Designing a minibinder against a PaaI family thioesterase

The target is a PaaI family thioesterase from Pseudomonadota, possibly a single domain of the protein.

Target sequence: MTLLDVTMAVAARSLQRDMGCVTIEMKTSFMQPARGPLVAKGVVLHRTRSMAYTEARVFDASGRLCSHATGTLKYM

The 70-residue binder starts from this sequence: GVEVEARLVTKAEAEAIAREYGVNITLSDDGEYIPPENLQPYPKGKPYLDEIMRAPDDPNRWIVAIVRHN

The site consists of a target helix, running from about Leu3 to Leu15, the loop residue Arg17, and a strand from Leu38 to Val44. All structures here, and all verdicts on whether binding rises, falls or holds, come from computation rather than measurement. Each step applies swaps to the parent, the best design so far, and is compared with it. Residues belong to the binder unless marked as the target's.

1. Q: Ala12 in the helix and Gly31 in a loop make no lasting target contact. Does swapping Ala12 to Glu and Gly31 to Pro damage the interface? A: No, predicted binding benefits, and this variant becomes the parent. Neither new residue engages the target, though Val2 gains target Leu15 and Pro36 leaves target Arg13. The benefit may be indirect, perhaps from proline stiffening the loop.

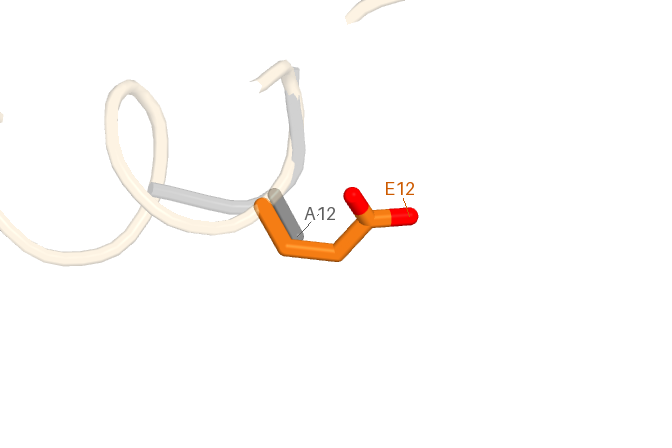
Ala12 to Glu, with the old side chain gray and the new one orange; target residues, blue in these close-ups, are too distant to appear. Here and below, any dashes link polar atoms that lie close in one sampled model; the discussion ignores those that don't recur across predictions.

2. Q: Arg7 rests on target Val39, Pro56 on target Thr2, and Ala65 on target Val10. Do Arg7 to Glu, Pro56 to Glu and Ala65 to Ile make a better or a worse binder? A: A worse one, by prediction, so the parent stays. Glu7 and Ile65 keep the same partners, and Glu56 hydrogen-bonds to the backbone of target Met1. However, Asp50 and Glu51 lose their salt bridges to target Arg13, possibly because the bulkier Ile65 shifts the fit against the helix.

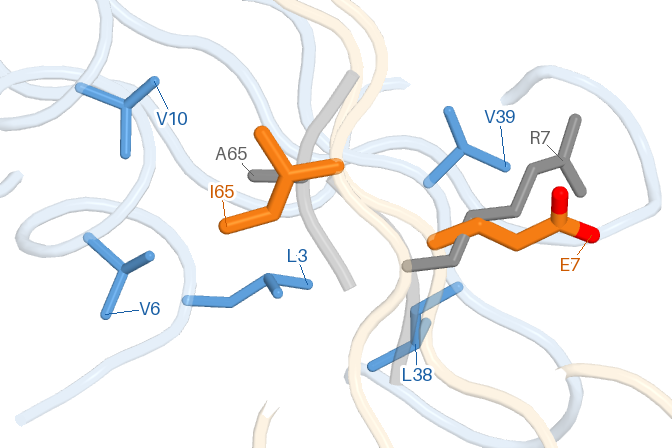
Arg7 to Glu and Ala65 to Ile, with target Leu3, Val6, Val10, Leu38 and Val39.

3. Q: Loop residues Glu32, Glu37 and Gln40 have no steady target partners. Would Glu32 to His, Glu37 to Pro and Gln40 to Pro tighten or loosen the grip? A: Tighten it, as modelled, and this becomes the parent. The new residues also stay clear of the target, so contacts do not explain the gain. Prolines restrict the backbone and may steady the fold, but no swap is tested alone.

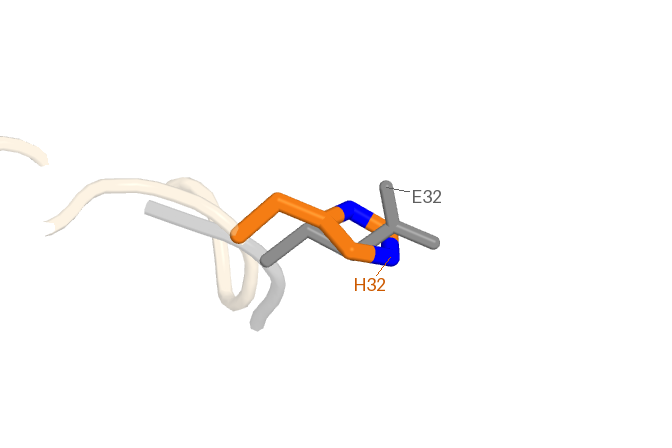
Glu32 to His, with no target residue near enough to draw.

4. Q: Glu51 and Ala65 both touch target Val10, and Glu51 forms a salt bridge with target Arg13. With Glu51 to Gln and Ala65 to Asn, does the variant retain less affinity? A: No, predicted affinity is about the same, and the parent is kept. Gln51 loses the bridge and only grazes target Val10, while Asn65 still rests on it. The bridge may be dispensable, or offset by gains elsewhere, including a hydrogen bond from Arg61 to the backbone of target Gly36.

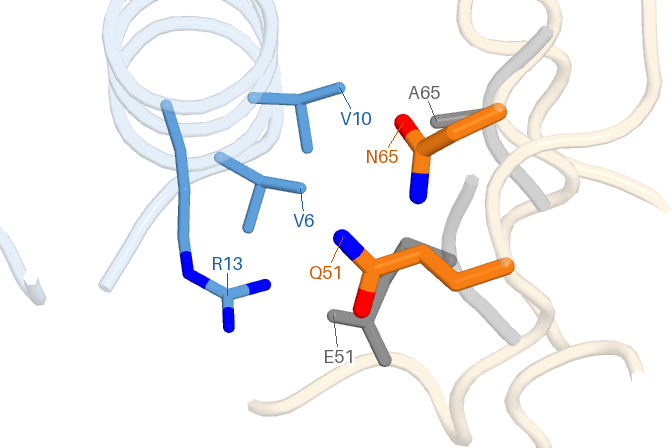
Glu51 to Gln and Ala65 to Asn, with target Val6, Val10 and Arg13.

5. Q: Tyr42 lies against target Arg17. Asp50 touches target Val10, forms salt bridges with target Arg13 and Arg17, and has a backbone hydrogen bond with that Arg13. Will Tyr42 to Asn and Asp50 to Leu make binding worse? A: Yes, worse in the prediction, and both are dropped. Neither replacement holds a target contact. Leucine cannot pair with a positive charge and asparagine lacks tyrosine's broad ring, which probably leaves the arginines poorly matched.

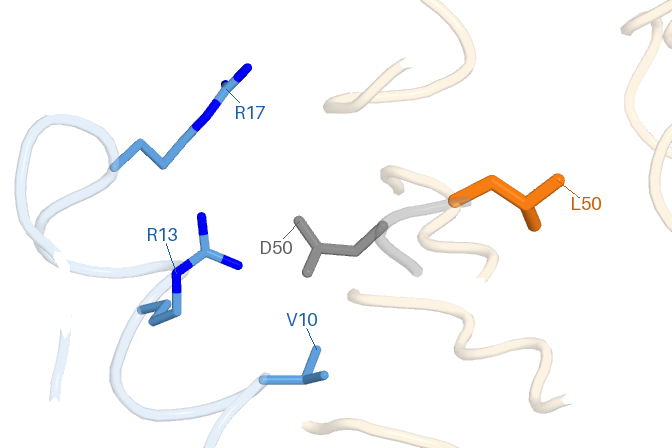
Asp50 to Leu, with target Val10, Arg13 and Arg17.

6. Q: Val4 nestles among target Thr7, Val10 and Ala11 and pairs its backbone with target Gly42. Leu8 brushes target Leu3 and Leu38, and Asp50 bridges both arginines. Do Val4 to Phe, Leu8 to Phe and Asp50 to Glu strengthen, weaken or preserve binding? A: They weaken it greatly, by this estimate, and are discarded. Phe4 reaches target Met8, Val43 and Ala56 but leaves target Val10, and Phe8 settles on target Leu3. Glu50 keeps its bridge to target Arg17 but loses target Arg13. The larger side chains may spoil a close fit despite adding contacts.

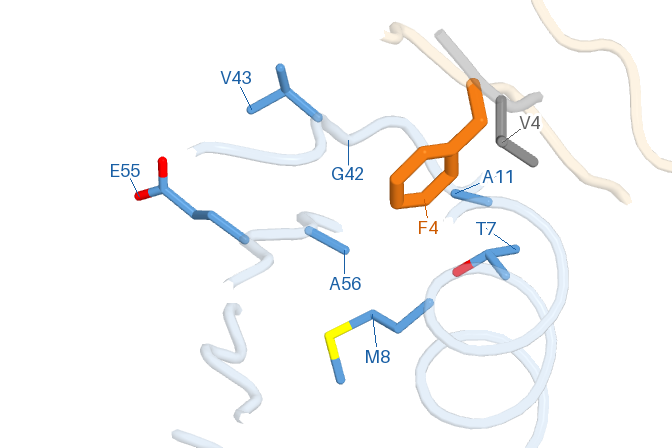
Val4 to Phe, with target Thr7, Met8, Ala11, Gly42, Val43 and Ala56.

7. Q: Glu5 touches target Val39, Tyr48 lies against and hydrogen-bonds to target Arg17, and Val67 meets target Ser14. Do Glu5 to Val, Tyr48 to Glu and Val67 to Met damage the interface? A: Yes, predicted binding suffers badly, so the parent stands. Val5 only skims the target strand, Met67 keeps target Ser14, and Glu48 finds no partner. Val2 and Val4 also shed contacts. Opposite charge alone seems not to replace the tyrosine beside the arginine.

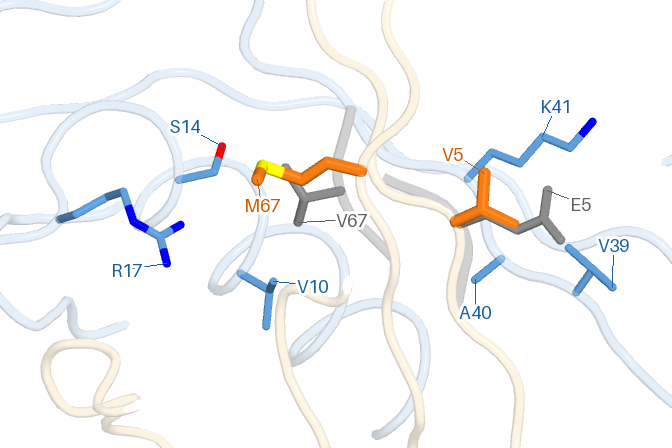
Glu5 to Val and Val67 to Met, with target Ser14, Val39, Ala40 and Lys41.

8. Q: Tyr42 and Tyr48 both lean on target Arg17, and Met53 touches target Val6. Is the binder better or worse with Tyr42 to Leu, Tyr48 to His and Met53 to Leu? A: Worse, as computed, and none is kept. Leu53 preserves its contact, but Leu42 loses the arginine and His48 retains only a hydrogen bond to it. Large aromatic rings suit arginine's flat charged group, so losing that cover plausibly contributes.

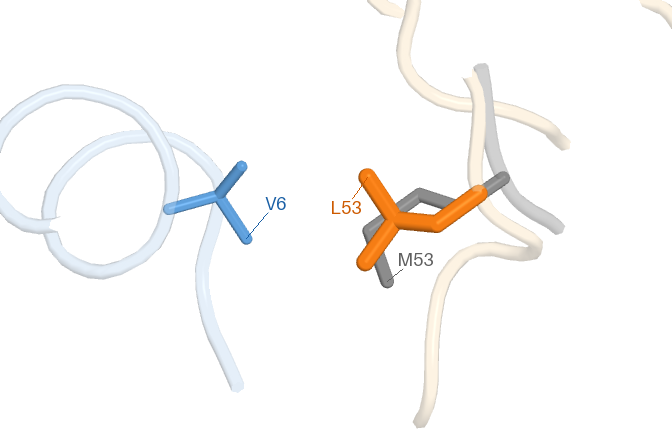
Met53 to Leu, with target Val6.

9. Q: Val2 touches target Ala11, Leu15 and Val44, Ala6 pairs its backbone with target Ala40, and Ile63 meets target Leu3 and Val6. Would Val2 to Ile, Ala6 to Trp and Ile63 to Thr tighten or loosen the grip? A: Loosen it sharply, by prediction, so the parent remains. The variant cannot be placed reliably, leaving its contacts unknown. Tryptophan may be too large where the strands pair, and threonine offers less hydrophobic surface than isoleucine.

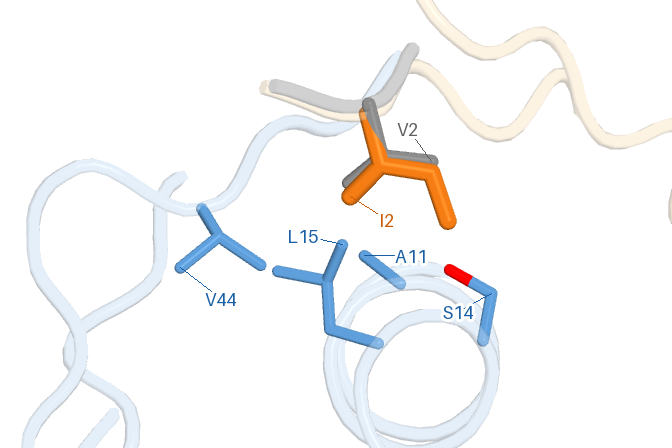
Val2 to Ile, overlaid on the parent's pose, with target Ala11, Ser14, Leu15 and Val44.

10. Q: Val2 sits between the target's helix and strand, Glu5 touches target Val39, and His69 touches target Ser14. Do Val2 to Phe, Glu5 to Asp and His69 to Asp leave less affinity than the parent has? A: Yes, less is predicted, and the swaps are set aside. Phe2 touches target Ser14 and Leu15 but gives up target Ala11 and Val44, suggesting that the ring does not fit valine's niche. Asp69 loses contact, and a new salt bridge from Asp5 to target Lys41 apparently fails to compensate.

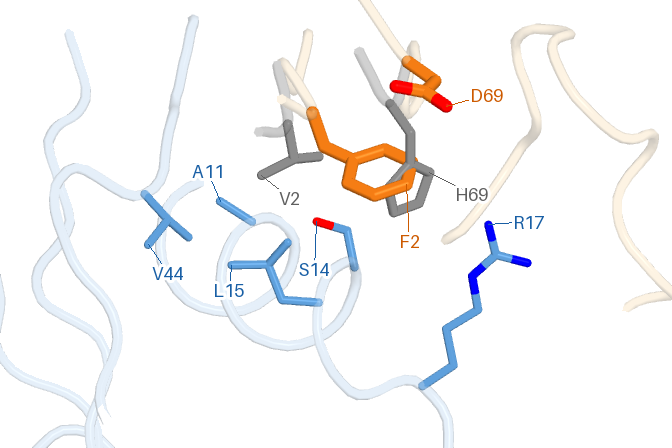
Val2 to Phe and His69 to Asp, with target Ala11, Ser14, Leu15, Arg17 and Val44.

11. Q: Ala6 shares backbone hydrogen bonding with target Ala40, and Tyr48 engages target Arg17. Is a variant with Ala6 to Phe and Tyr48 to His going to bind worse? A: Yes, far worse by prediction, with no dependable binding position, so it is dropped. His48 still allowed a defined complex in step 8, which points to Phe6, probably crowding the target helix.

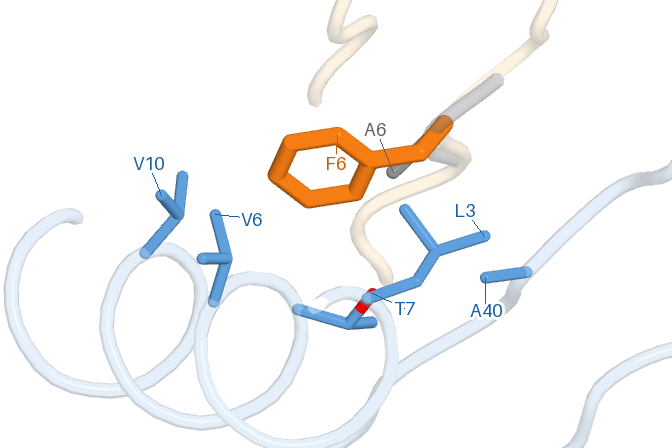
Ala6 to Phe, with target Leu3, Val6, Thr7, Val10 and Ala40.

12. Q: Val2 contacts target Ala11, Leu15 and Val44, while loop residue Asp57 has no regular partner. Do Val2 to Ile and Asp57 to Gln strengthen, weaken or preserve binding? A: They weaken it, by this estimate, and the parent is retained. Ile2 keeps valine's partners, Gln57 brushes target Thr2, and Val4 adds contact with target Gly42. The contacts do not account for the decline.

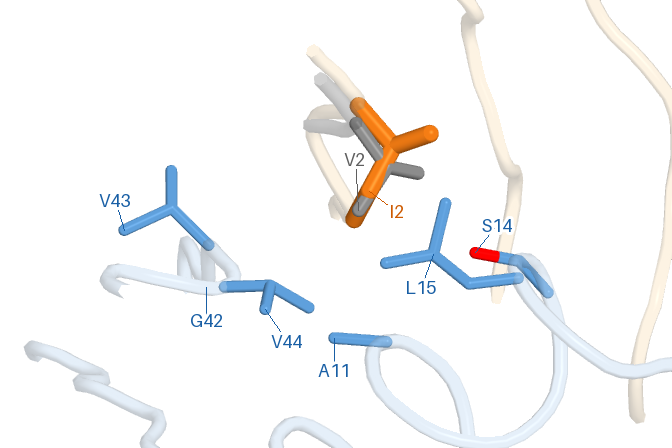
Val2 to Ile, with target Ala11, Leu15 and Val44 among the residues drawn.

13. Q: Asp50 and Glu51 both pair with target Arg13, and Ile63 rests on target Leu3 and Val6. Do Asp50 to Arg, Glu51 to Met and Ile63 to Glu harm the interface? A: Yes, binding is expected to suffer, and the parent stays. Arg50 hydrogen-bonds to target Ser14 but brings positive charge close to target Arg13. Met51 touches target Val6 and Val10, while Glu63 merely grazes that Val6. Lost salt bridges, repulsion and a charge beside a hydrophobic patch could all contribute.

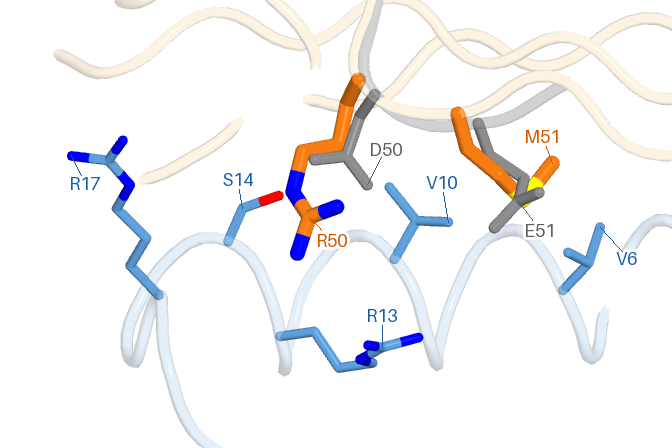
Asp50 to Arg and Glu51 to Met, with target Val6, Val10, Arg13, Ser14 and Arg17.

14. Q: Leu8 lightly touches target Leu3 and Leu38, and Ala65 sits against target Val10. Do Leu8 to Phe and Ala65 to Val give a better or a worse binder? A: A worse one, as modelled, so neither is adopted. Phe8 rests on target Leu3 and Val65 keeps target Val10, but Tyr42 loses target Arg17 and Val67 loses target Ser14. As in step 2, a side chain branched near the backbone at position 65 may disturb the fit, though Phe8 could also be responsible.

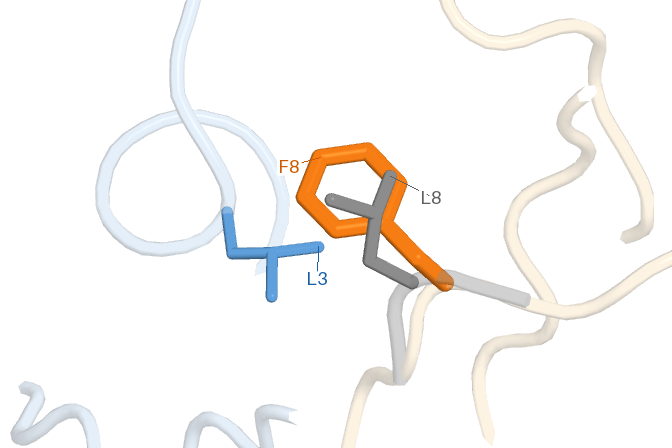
Leu8 to Phe, with target Leu3.

15. Q: Val4 and Ala6 pair their backbones with target Gly42 and Ala40, while Pro56 has no steady contact in this parent. Would Val4 to Leu, Ala6 to Asp and Pro56 to Lys tighten or loosen the grip? A: Loosen it greatly, the prediction says, and the variant is discarded. No trustworthy complex emerges. Asp6 may bury a charge in a tight, largely nonpolar space, and Leu4 may add crowding.

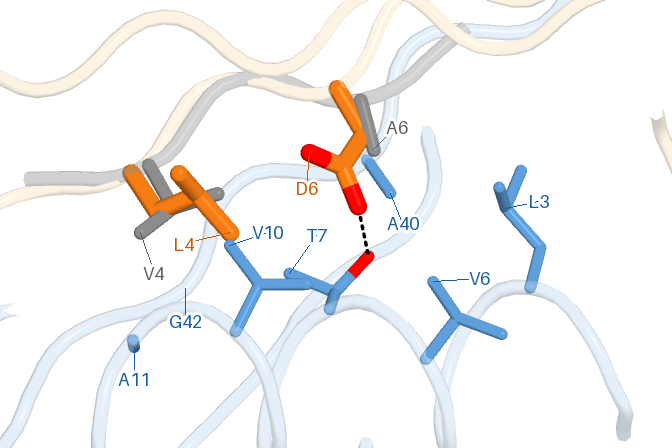
Val4 to Leu and Ala6 to Asp, with target Thr7, Val10, Ala11, Ala40 and Gly42.

16. Q: Ala6 pairs with target Ala40, and Tyr48 and Asp50 both hold target Arg17. Do Ala6 to Phe, Tyr48 to Met and Asp50 to Lys leave less affinity? A: Yes, far less is predicted, so the parent stands. Placement is again uncertain, as with every replacement of Ala6 so far. Lys50 may add repulsion from the target's arginines, and Met48 lacks tyrosine's ring and hydroxyl.

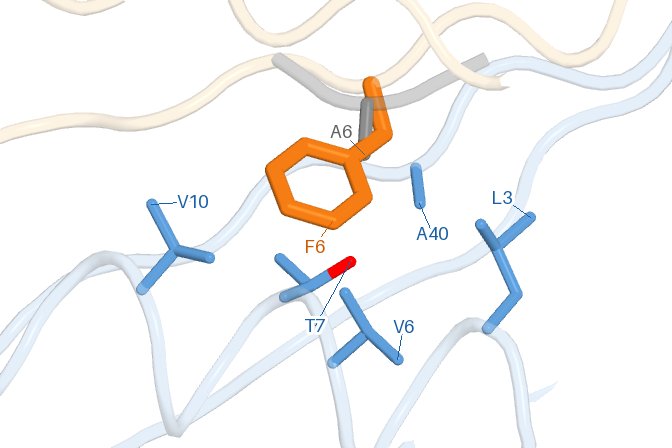
Ala6 to Phe, with target Leu3, Val6, Thr7, Val10 and Ala40.

17. Q: Val4 fits against target Thr7, Val10 and Ala11, and Tyr42 lies on target Arg17. Will Val4 to Ser and Tyr42 to Trp make binding worse? A: Yes, worse as computed, and the parent is kept. Ser4 adds hydrogen bonds to target Thr7 and Gly42, and Trp42 maintains its contact. Yet Val2 loses target Ala11 and Val44, and Asp50 loses its bridge to target Arg17. The new polar bonds apparently do not offset these losses.

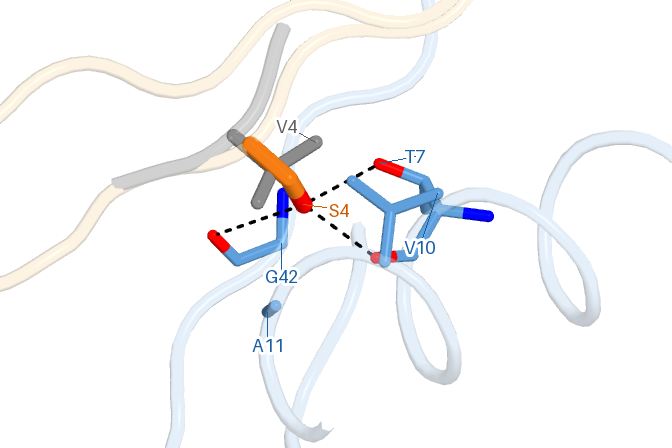
Val4 to Ser, with target Thr7, Val10, Ala11 and Gly42.

The best design overall comes from step 3. It carries Ala12 to Glu, Gly31 to Pro, Glu32 to His, Glu37 to Pro and Gln40 to Pro, and is predicted to bind better than the start, with a confidently modelled interface.

Final sequence: GVEVEARLVTKEEAEAIAREYGVNITLSDDPHYIPPPNLPPYPKGKPYLDEIMRAPDDPNRWIVAIVRHN

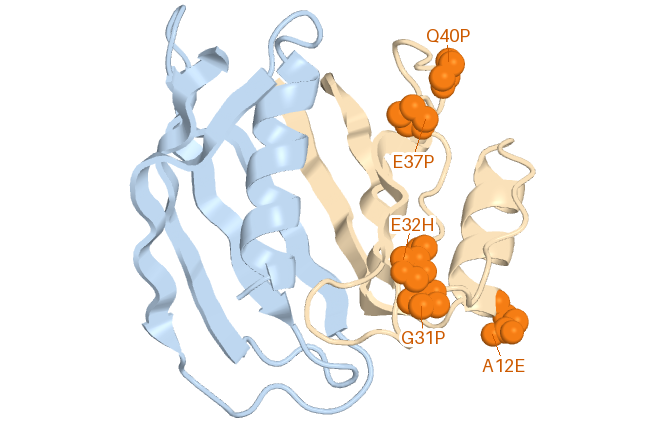
The final complex, with the target pale blue, the binder pale orange and side chains that differ from the start as orange spheres.

What does this target want? Since swaps always come in groups, lessons about single positions are inferences. The predictions favor a binder strand that pairs with target Ala40 and Gly42, with compact valines at positions 2 and 4 and a small alanine at 6. Along the target helix, they favor hydrophobic Met53, Ile63 and Val67, with alanine at 65, where asparagine also seems tolerated. Target Arg13 and Arg17 are best met by aspartate at 50, with tyrosines at 42 and 48 against the latter; the charge of Glu51 appears less important.

The predictions disfavor bulky rings at 2, 4 and 6, charge at 6 or 63, positive charge at 50, and valine or isoleucine at 65. Both gains come from sets of swaps outside the interface that include loop prolines, so the favored course is to preserve the contact face and refine the structure that supports it.